Client: A tryptophan on a helix stands out in the site on my target, a bacterial surface antigen domain-containing protein.

The target sequence is: MQFQFLRPTTALCILLGGICQPAQALELRWLQYSPVRYFTDKDWDMMKETARQLLNSGKDGDSATWENPESGNQGSLRALSTIEKGGTTCREAEITNQAKKRSGTSRFIFCRQADGTWKISR

The starting nanobody is: QWQLVESGGGLVQAGGSLRLSCTASGRTFSTANMGWYRQTAGNEREWVAFIDSGGRTDYADSVKGRFTISRDNAKNTVYLQMNSLKPEDTAVYYCARFFWPGFSLDDLAYWGQGTPVTVSS

A model of the two together, with the target as the first chain:
């Protein structure tokens, strides 16, 4: 997930009643724990193809996984929701990746382009 | 098209210093998360350093205390200051950009062409 737009930990910090800057802490935690820094080129290719297939053909609630036996890295993607508005299809997906004993989960919103590709909206 | 151009590599003796630069074309550099990677022949690229859009940094254990990543958003440039260089730092160094709104699935991570660094003993 690109944390620059949506920051769910802000709501959690409000519920706990503390003074916090969850967006900054979440972004730092994402960087510190993100396994994508260890991805090989093949890991990136497998994650992208898995995401493309899920976004093009999966239903909300569907999951897809990839595993690279050469690197030992793996990931899963889950389609969470779909919005159709004004001829534009946007889908929220949760992406969980694992590399080097690190695991990280991010949420992204992808919007389908006129050429059939998907771009990160948030 | 978004491009990353690395410079500043070269030949240096062990114990010496180099400063690598990576200049990005594109008006959204200030929001990008950037990093440096390196690759030796026959091996996969290895992460070296990372800097987020807010200027927070992280380093691989092998370079902590010797390397410093920084950015100058006015110049669309990220730097890697490499001090106390060792022969094992010999590699091609790549600048990288990760995840940003407006990029397609195919461009989630992007690398430049690389700048070679040789550290002689």
């Amino acid at each position: 997930m690109q944390f620059q737009f949506l920051r769910p930990t802000t709501a959690l910090c409000i519920l706990l009643g503390g003074i916090c800057q969850p967006a900054q802490a979440l972004e730092l935690r994402w960087l510190q724990y993100s396994p994508v820094r260890y991805f090989t080129d093949k890991d990136w290719d497998m994650m992208k193809e898995t995401a493309r297939q899920l976004l093009n053909s999966g239903k909300d609630g569907d999951s897809a996984t990839w595993e690279n036996p050469e690197s030992g890295n793996q990931g899963s993607l889950r389609a969470l929701s779909t919005i159709e508005k004004g001829g534009t299809t946007c889908r929220e997906a949760e992406i969980t990746n694992q590399a080097k004993k690190r695991s990280g989960t991010s949420r992204f919103i992808f919007c389908r382009q006129a050429d059939g590709t998907w771009k990160i909206s948030r | 098209q978004w491009q990353l151009v690395e410079s500043g590599g070269g030949l240096v003796q062990a114990g010496g210093s180099l400063r690598l630069s990576c200049t990005a074309s594109g008006r959204t550099f200030s929001t990008a998360n950037m990093g440096w990677y390196r690759q030796t022949a026959g091996n996969e690229r290895e992460w070296v350093a990372f800097i987020d859009s807010g200027g927070r940094t992280d380093y691989a254990d092998s370079v902590k205390g010797r390397f410093t990543i920084s950015r100058d958003n006015a110049k669309n440039t990220v730097y890697l200051q490499m001090n106390s260089l060792k022969p094992e730092d010999t590699a091609v160094y790549y600048c990288a950009r990760f995840f940003w709104p407006g990029f397609s699935l195919d461009d989630l991570a992007y690398w430049g062409q690389g700048t070679p660094v040789t550290v002689s003993s």

Consultant: That is target W44, numbering each chain sequentially rather than by an antibody scheme. All structures and binding outcomes here are computed predictions, not measurements. The binder's CDR3 loop surrounds W44 with F98, L108 and A109, and forms backbone hydrogen bonds with the target strand carrying W118 and I120.

Client: What do the binder mutations F99L and L105F do in CDR3?

Consultant: They rank lower than the start. F99 originally rests against target W30 and F108, and L105 against target A51, R52, F110 and W118. The variant has no reliable pose, so neither mutation can be singled out.

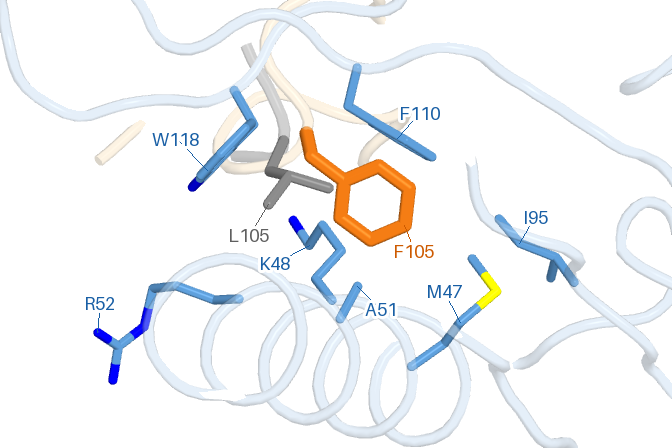
L105F near target A51, R52, F110 and W118, with the old side chain gray, the new one orange and target residues blue. Each close-up shows one of several predicted models, with close polar atoms joined by dashes; some don't hold up in repeat predictions, and the text doesn't count them.

Client: And W100Y, in the same loop?

Consultant: It scores level with the start, which remains the current lead. The tryptophan only grazes target I120, while tyrosine lies against target E27. Binder L108 gains target K48 and binder W111 loses target W44, so the changes may cancel.

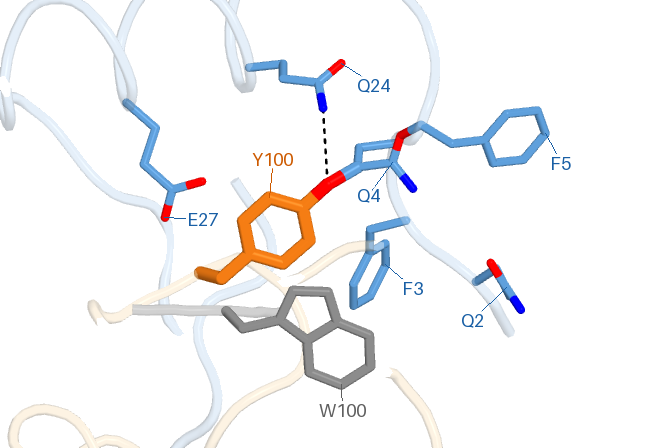
W100Y with target F3, F5, Q24 and E27.

Client: How about S104I with D106S, further along CDR3?

Consultant: The pair ranks lower. S104 hardly meets the target, but D106 forms a salt bridge with target R52. Serine lacks that charge, a plausible cost, though the mutations come together and no pose is dependable.

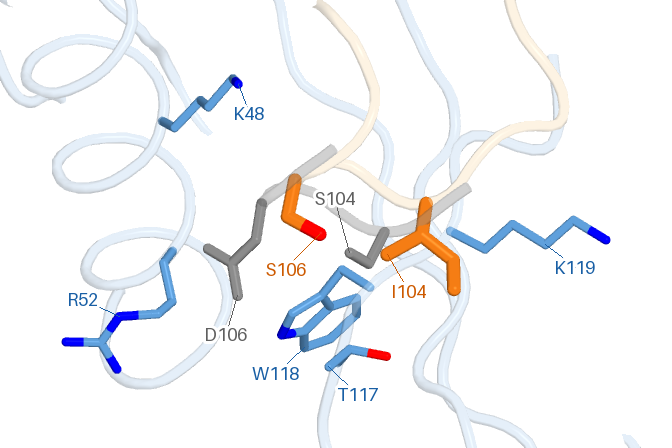
S104I and D106S with target K48, R52, W118 and K119.

Client: What if F50L in CDR2 joins G102A and F103L in CDR3?

Consultant: That step scores below the current lead. F50 contacts target L31, and binder positions 102 and 103 pair their backbones with target I120. Replacing glycine could strain that pairing, but without a trustworthy pose this is conjecture.

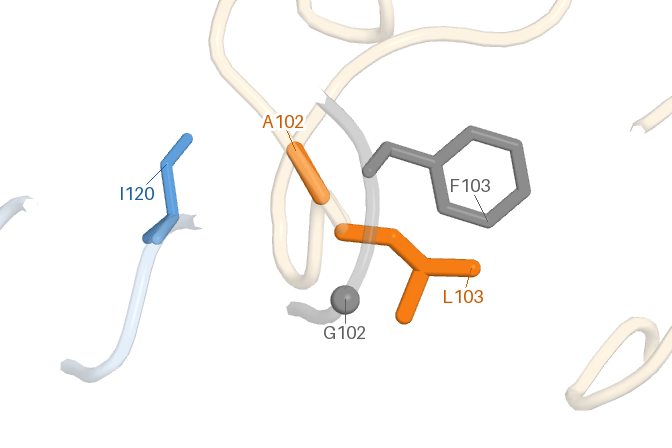
F103L and G102A beside target I120.

Client: And D52W alone, in CDR2?

Consultant: It ranks lower. The aspartate just brushes target L31. Tryptophan may be too bulky there, although its placement is uncertain.

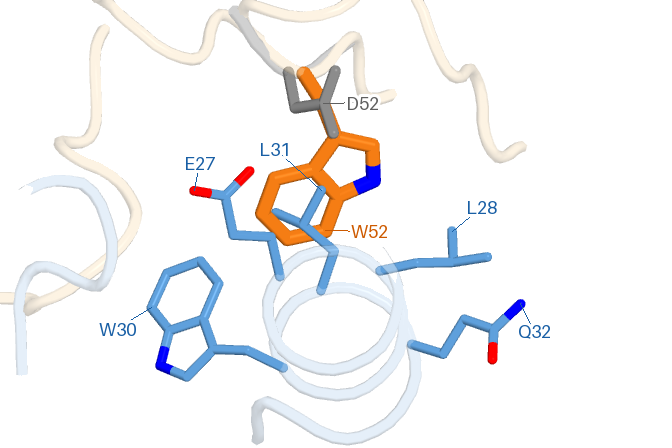
D52W laid onto the earlier pose, with target E27, L28, W30 and L31.

Client: What about R56L in CDR2, with F103M and L105E?

Consultant: That ranks far lower, with no reliable pose. R56L removes a salt bridge to target E27, and L105E puts a charge where leucine fills a largely hydrophobic pocket. Burying charge is generally costly, but the three effects are inseparable here.

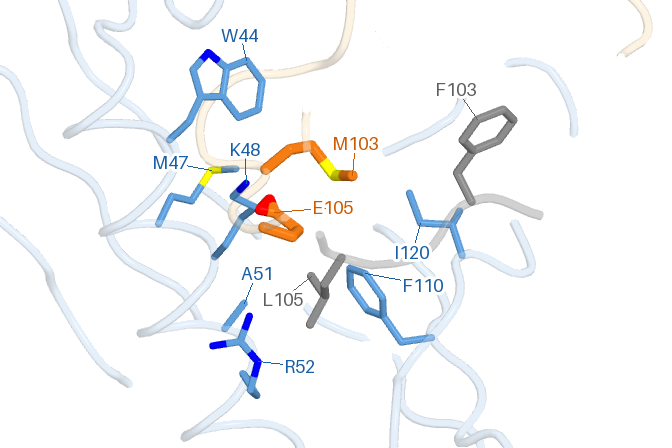
L105E and F103M laid onto the earlier pose, with target W44, A51, R52, F110 and I120.

Client: How do F103D and A109Y fare in CDR3?

Consultant: They rank higher and become the current lead. D103 keeps the backbone bond to target I120, which needs no aromatic ring. Y109 meets target W44 as alanine does, perhaps more broadly. Either mutation could be responsible, and the gain comes despite binder L105 losing target F110 and binder W111 losing target W44.

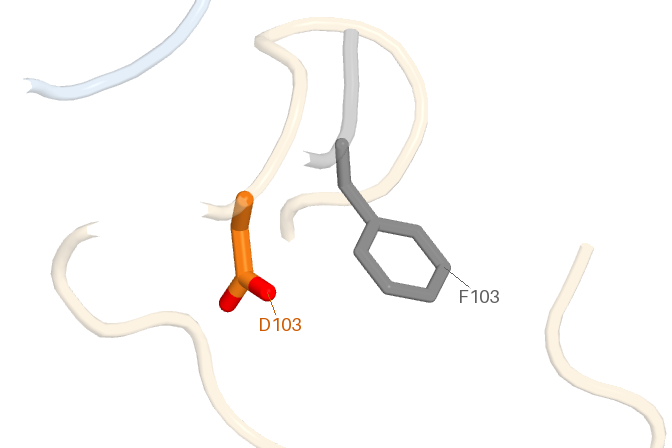
F103D, with no target residue near enough to draw.

Client: What does W100A do on that background?

Consultant: It scores above the current lead and is carried forward. Tryptophan here leans on target E27, whereas alanine only grazes target I120. The pose shifts, with binder L108 gaining target K48 and binder F50 leaving target R37. Since tyrosine makes little difference, shedding the ring may be what lets the loop settle.

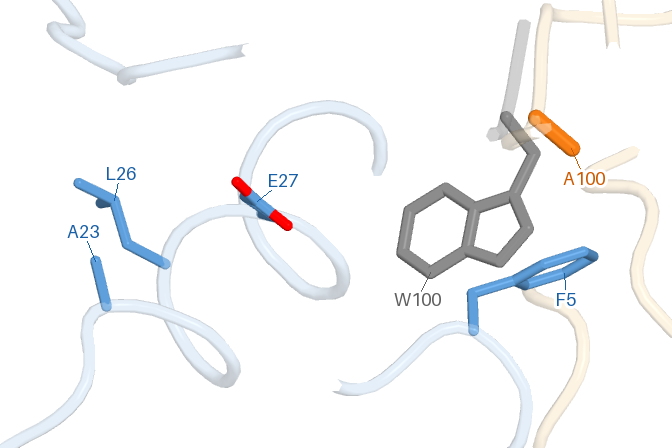
W100A with target F5, A23, L26 and E27.

Client: And S53L in CDR2, with P101D and S104I in CDR3?

Consultant: This step ranks far lower. S53 has no stable contact, while P101 and S104 skim the target strand, so contacts explain little. The loop's shape might suffer, but no dependable pose shows it.

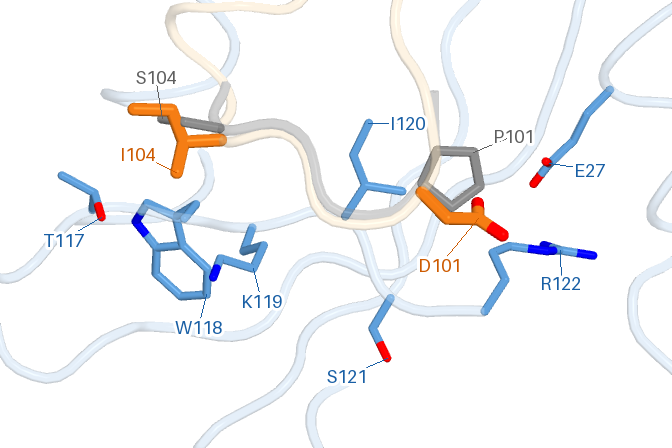
S104I and P101D with target W118, K119, I120 and S121.

Client: What about F98S, in CDR3?

Consultant: It scores below the current lead. The ring lies against target L31 and W44, while serine meets target E27 and L28 in a shifted pose. Binder W47 also loses target R37, and binder L108 loses target K48. The ring probably helps seat the nanobody.

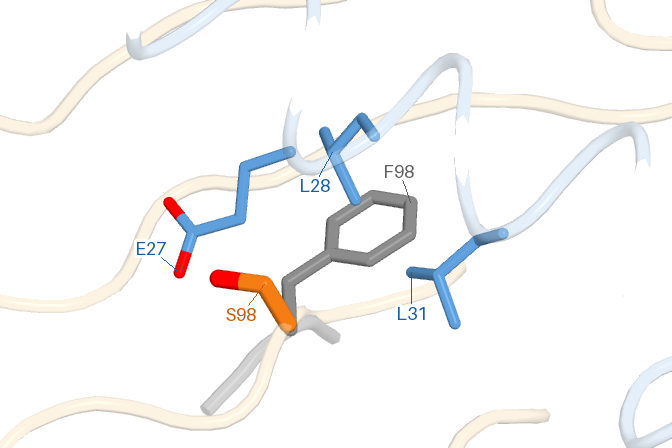
F98S, with the old binder laid onto the new pose, near target E27, L28 and L31.

Client: Suppose D52E accompanies F98S?

Consultant: The pair ranks lower too. The longer E52 reaches target L28, where aspartate has no lasting contact, but the pose moves and S98 holds nothing steadily. The new contact apparently cannot replace the ring.

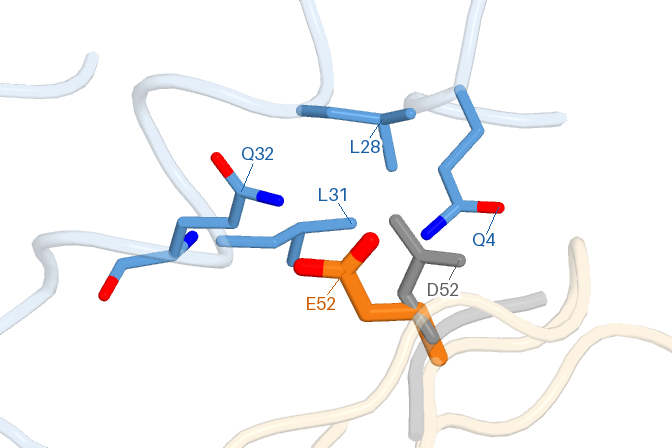
D52E with target Q4, L28, L31 and Q32.

Client: And F99I by itself?

Consultant: It ranks lower. F99 spans target W30, W44, F108 and I120. Isoleucine keeps only F108 and I120 as the pose shifts, suggesting that a smaller hydrophobic side chain cannot reach the tryptophans.

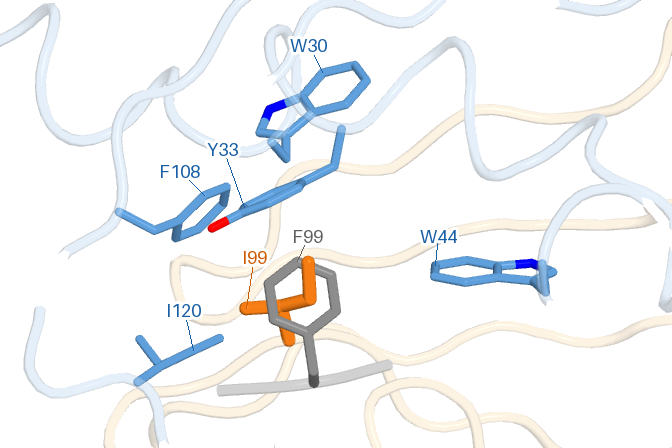
F99I with target W30, Y33, W44, F108 and I120.

Client: What comes of N33I in CDR1, with R56D and D103F?

Consultant: Together they score below the current lead. In a shifted pose, I33 meets target L31 more fully, D56 removes a positive charge near target R29, and F103 keeps its backbone bond. These look harmless, so the contacts leave the drop unexplained.

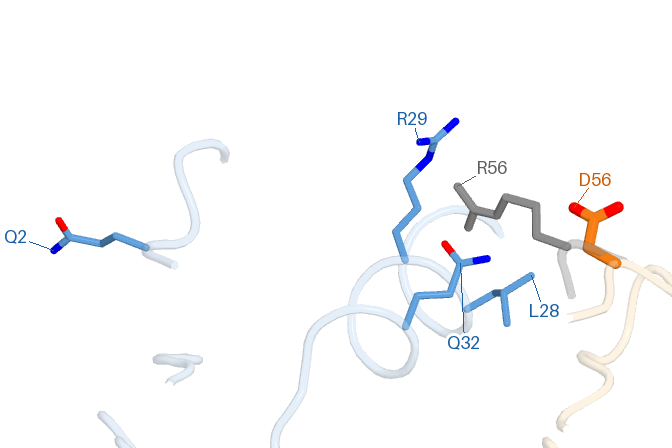
R56D with target Q2, L28, R29 and Q32.

Client: How about F98V, F99L and L105D?

Consultant: They rank far lower, with no credible pose. Both rings against target W44 are gone, and a carboxylate replaces the leucine beside target A51 and W118. Any of these could contribute.

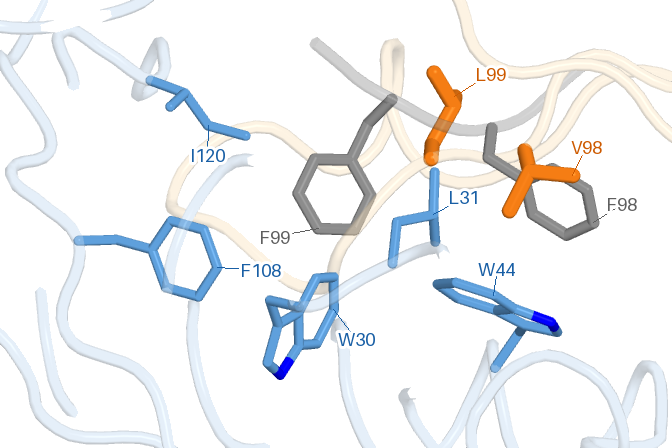
F99L and F98V laid onto the earlier pose, with target W30, L31, W44, F108 and I120.

Client: And F99R with L105I?

Consultant: This step scores below the current lead. I105 keeps leucine's contacts and adds target K48 and F110, but R99 loses target W30 and W44. Binder R27 also comes near the like-charged target K119. Losing the ring is a likely cost, as with F99I, though it is not isolated here.

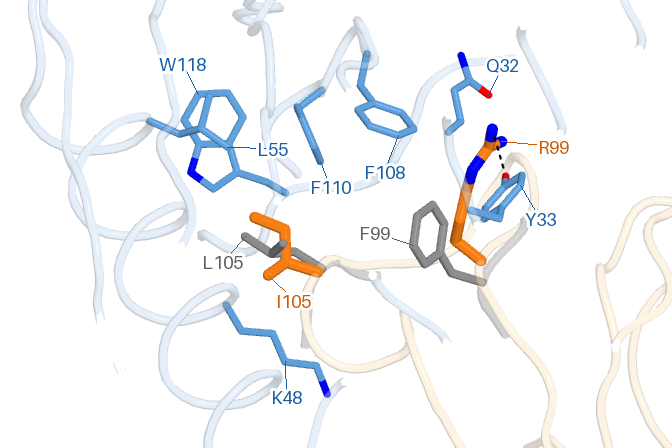
L105I and F99R with target Y33, K48, F108, F110 and W118.

Client: What do N33D, A100S and Y109F do?

Consultant: They rank higher and become the current lead. Where binder N33 only brushes target L31, D33 forms a salt bridge with target R29 and hydrogen-bonds to target Y33 while resting against it. S100 stays peripheral, and F109 keeps target W44. The new polar contacts are a plausible cause, but no variant separates the three.

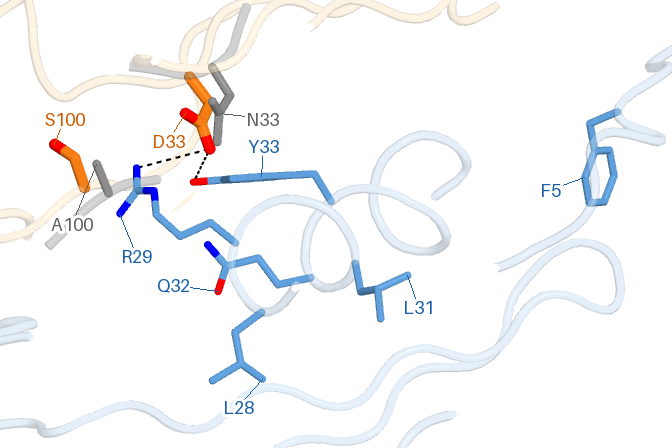
N33D and A100S with target R29, L31, Q32 and Y33.

Client: Which design is best overall?

Consultant: That one, carrying N33D, W100S, F103D and A109F relative to the start. It ranks far higher than the starting nanobody, and its predicted interface is moderately confident.

Its sequence is: QWQLVESGGGLVQAGGSLRLSCTASGRTFSTADMGWYRQTAGNEREWVAFIDSGGRTDYADSVKGRFTISRDNAKNTVYLQMNSLKPEDTAVYYCARFFSPGDSLDDLFYWGQGTPVTVSS

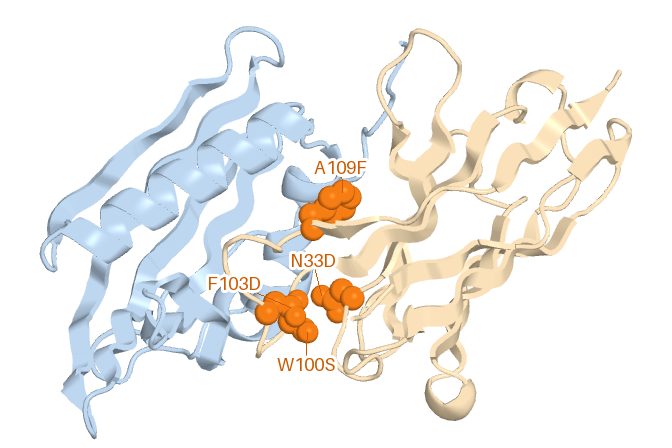
The final complex, with the target pale blue, the binder pale orange and side chains that differ from the start as orange spheres.

Client: So what does this target want from a binder?

Consultant: The predictions favor a hydrophobic cluster around target W44, with phenylalanines at binder 98 and 99, leucine at 108 and probably an aromatic ring at 109. They also favor binder L105 in the pocket by target A51, F110 and W118. Binder positions 102, 103 and 105 bond to the target strand through their backbones, and 103 accepts aspartate.

Around that core, the best model pairs binder D33, D58 and D106 with target R29, R37 and R52 respectively, while framework Y37 and W47 also hold target R37. A small side chain suits binder 100.

The clearest things to avoid in the binder are losing the ring at 98 or 99 and placing tryptophan at 52. Acidic residues at 105 and isoleucine at 104 also look unfavorable, though they appear only alongside other mutations.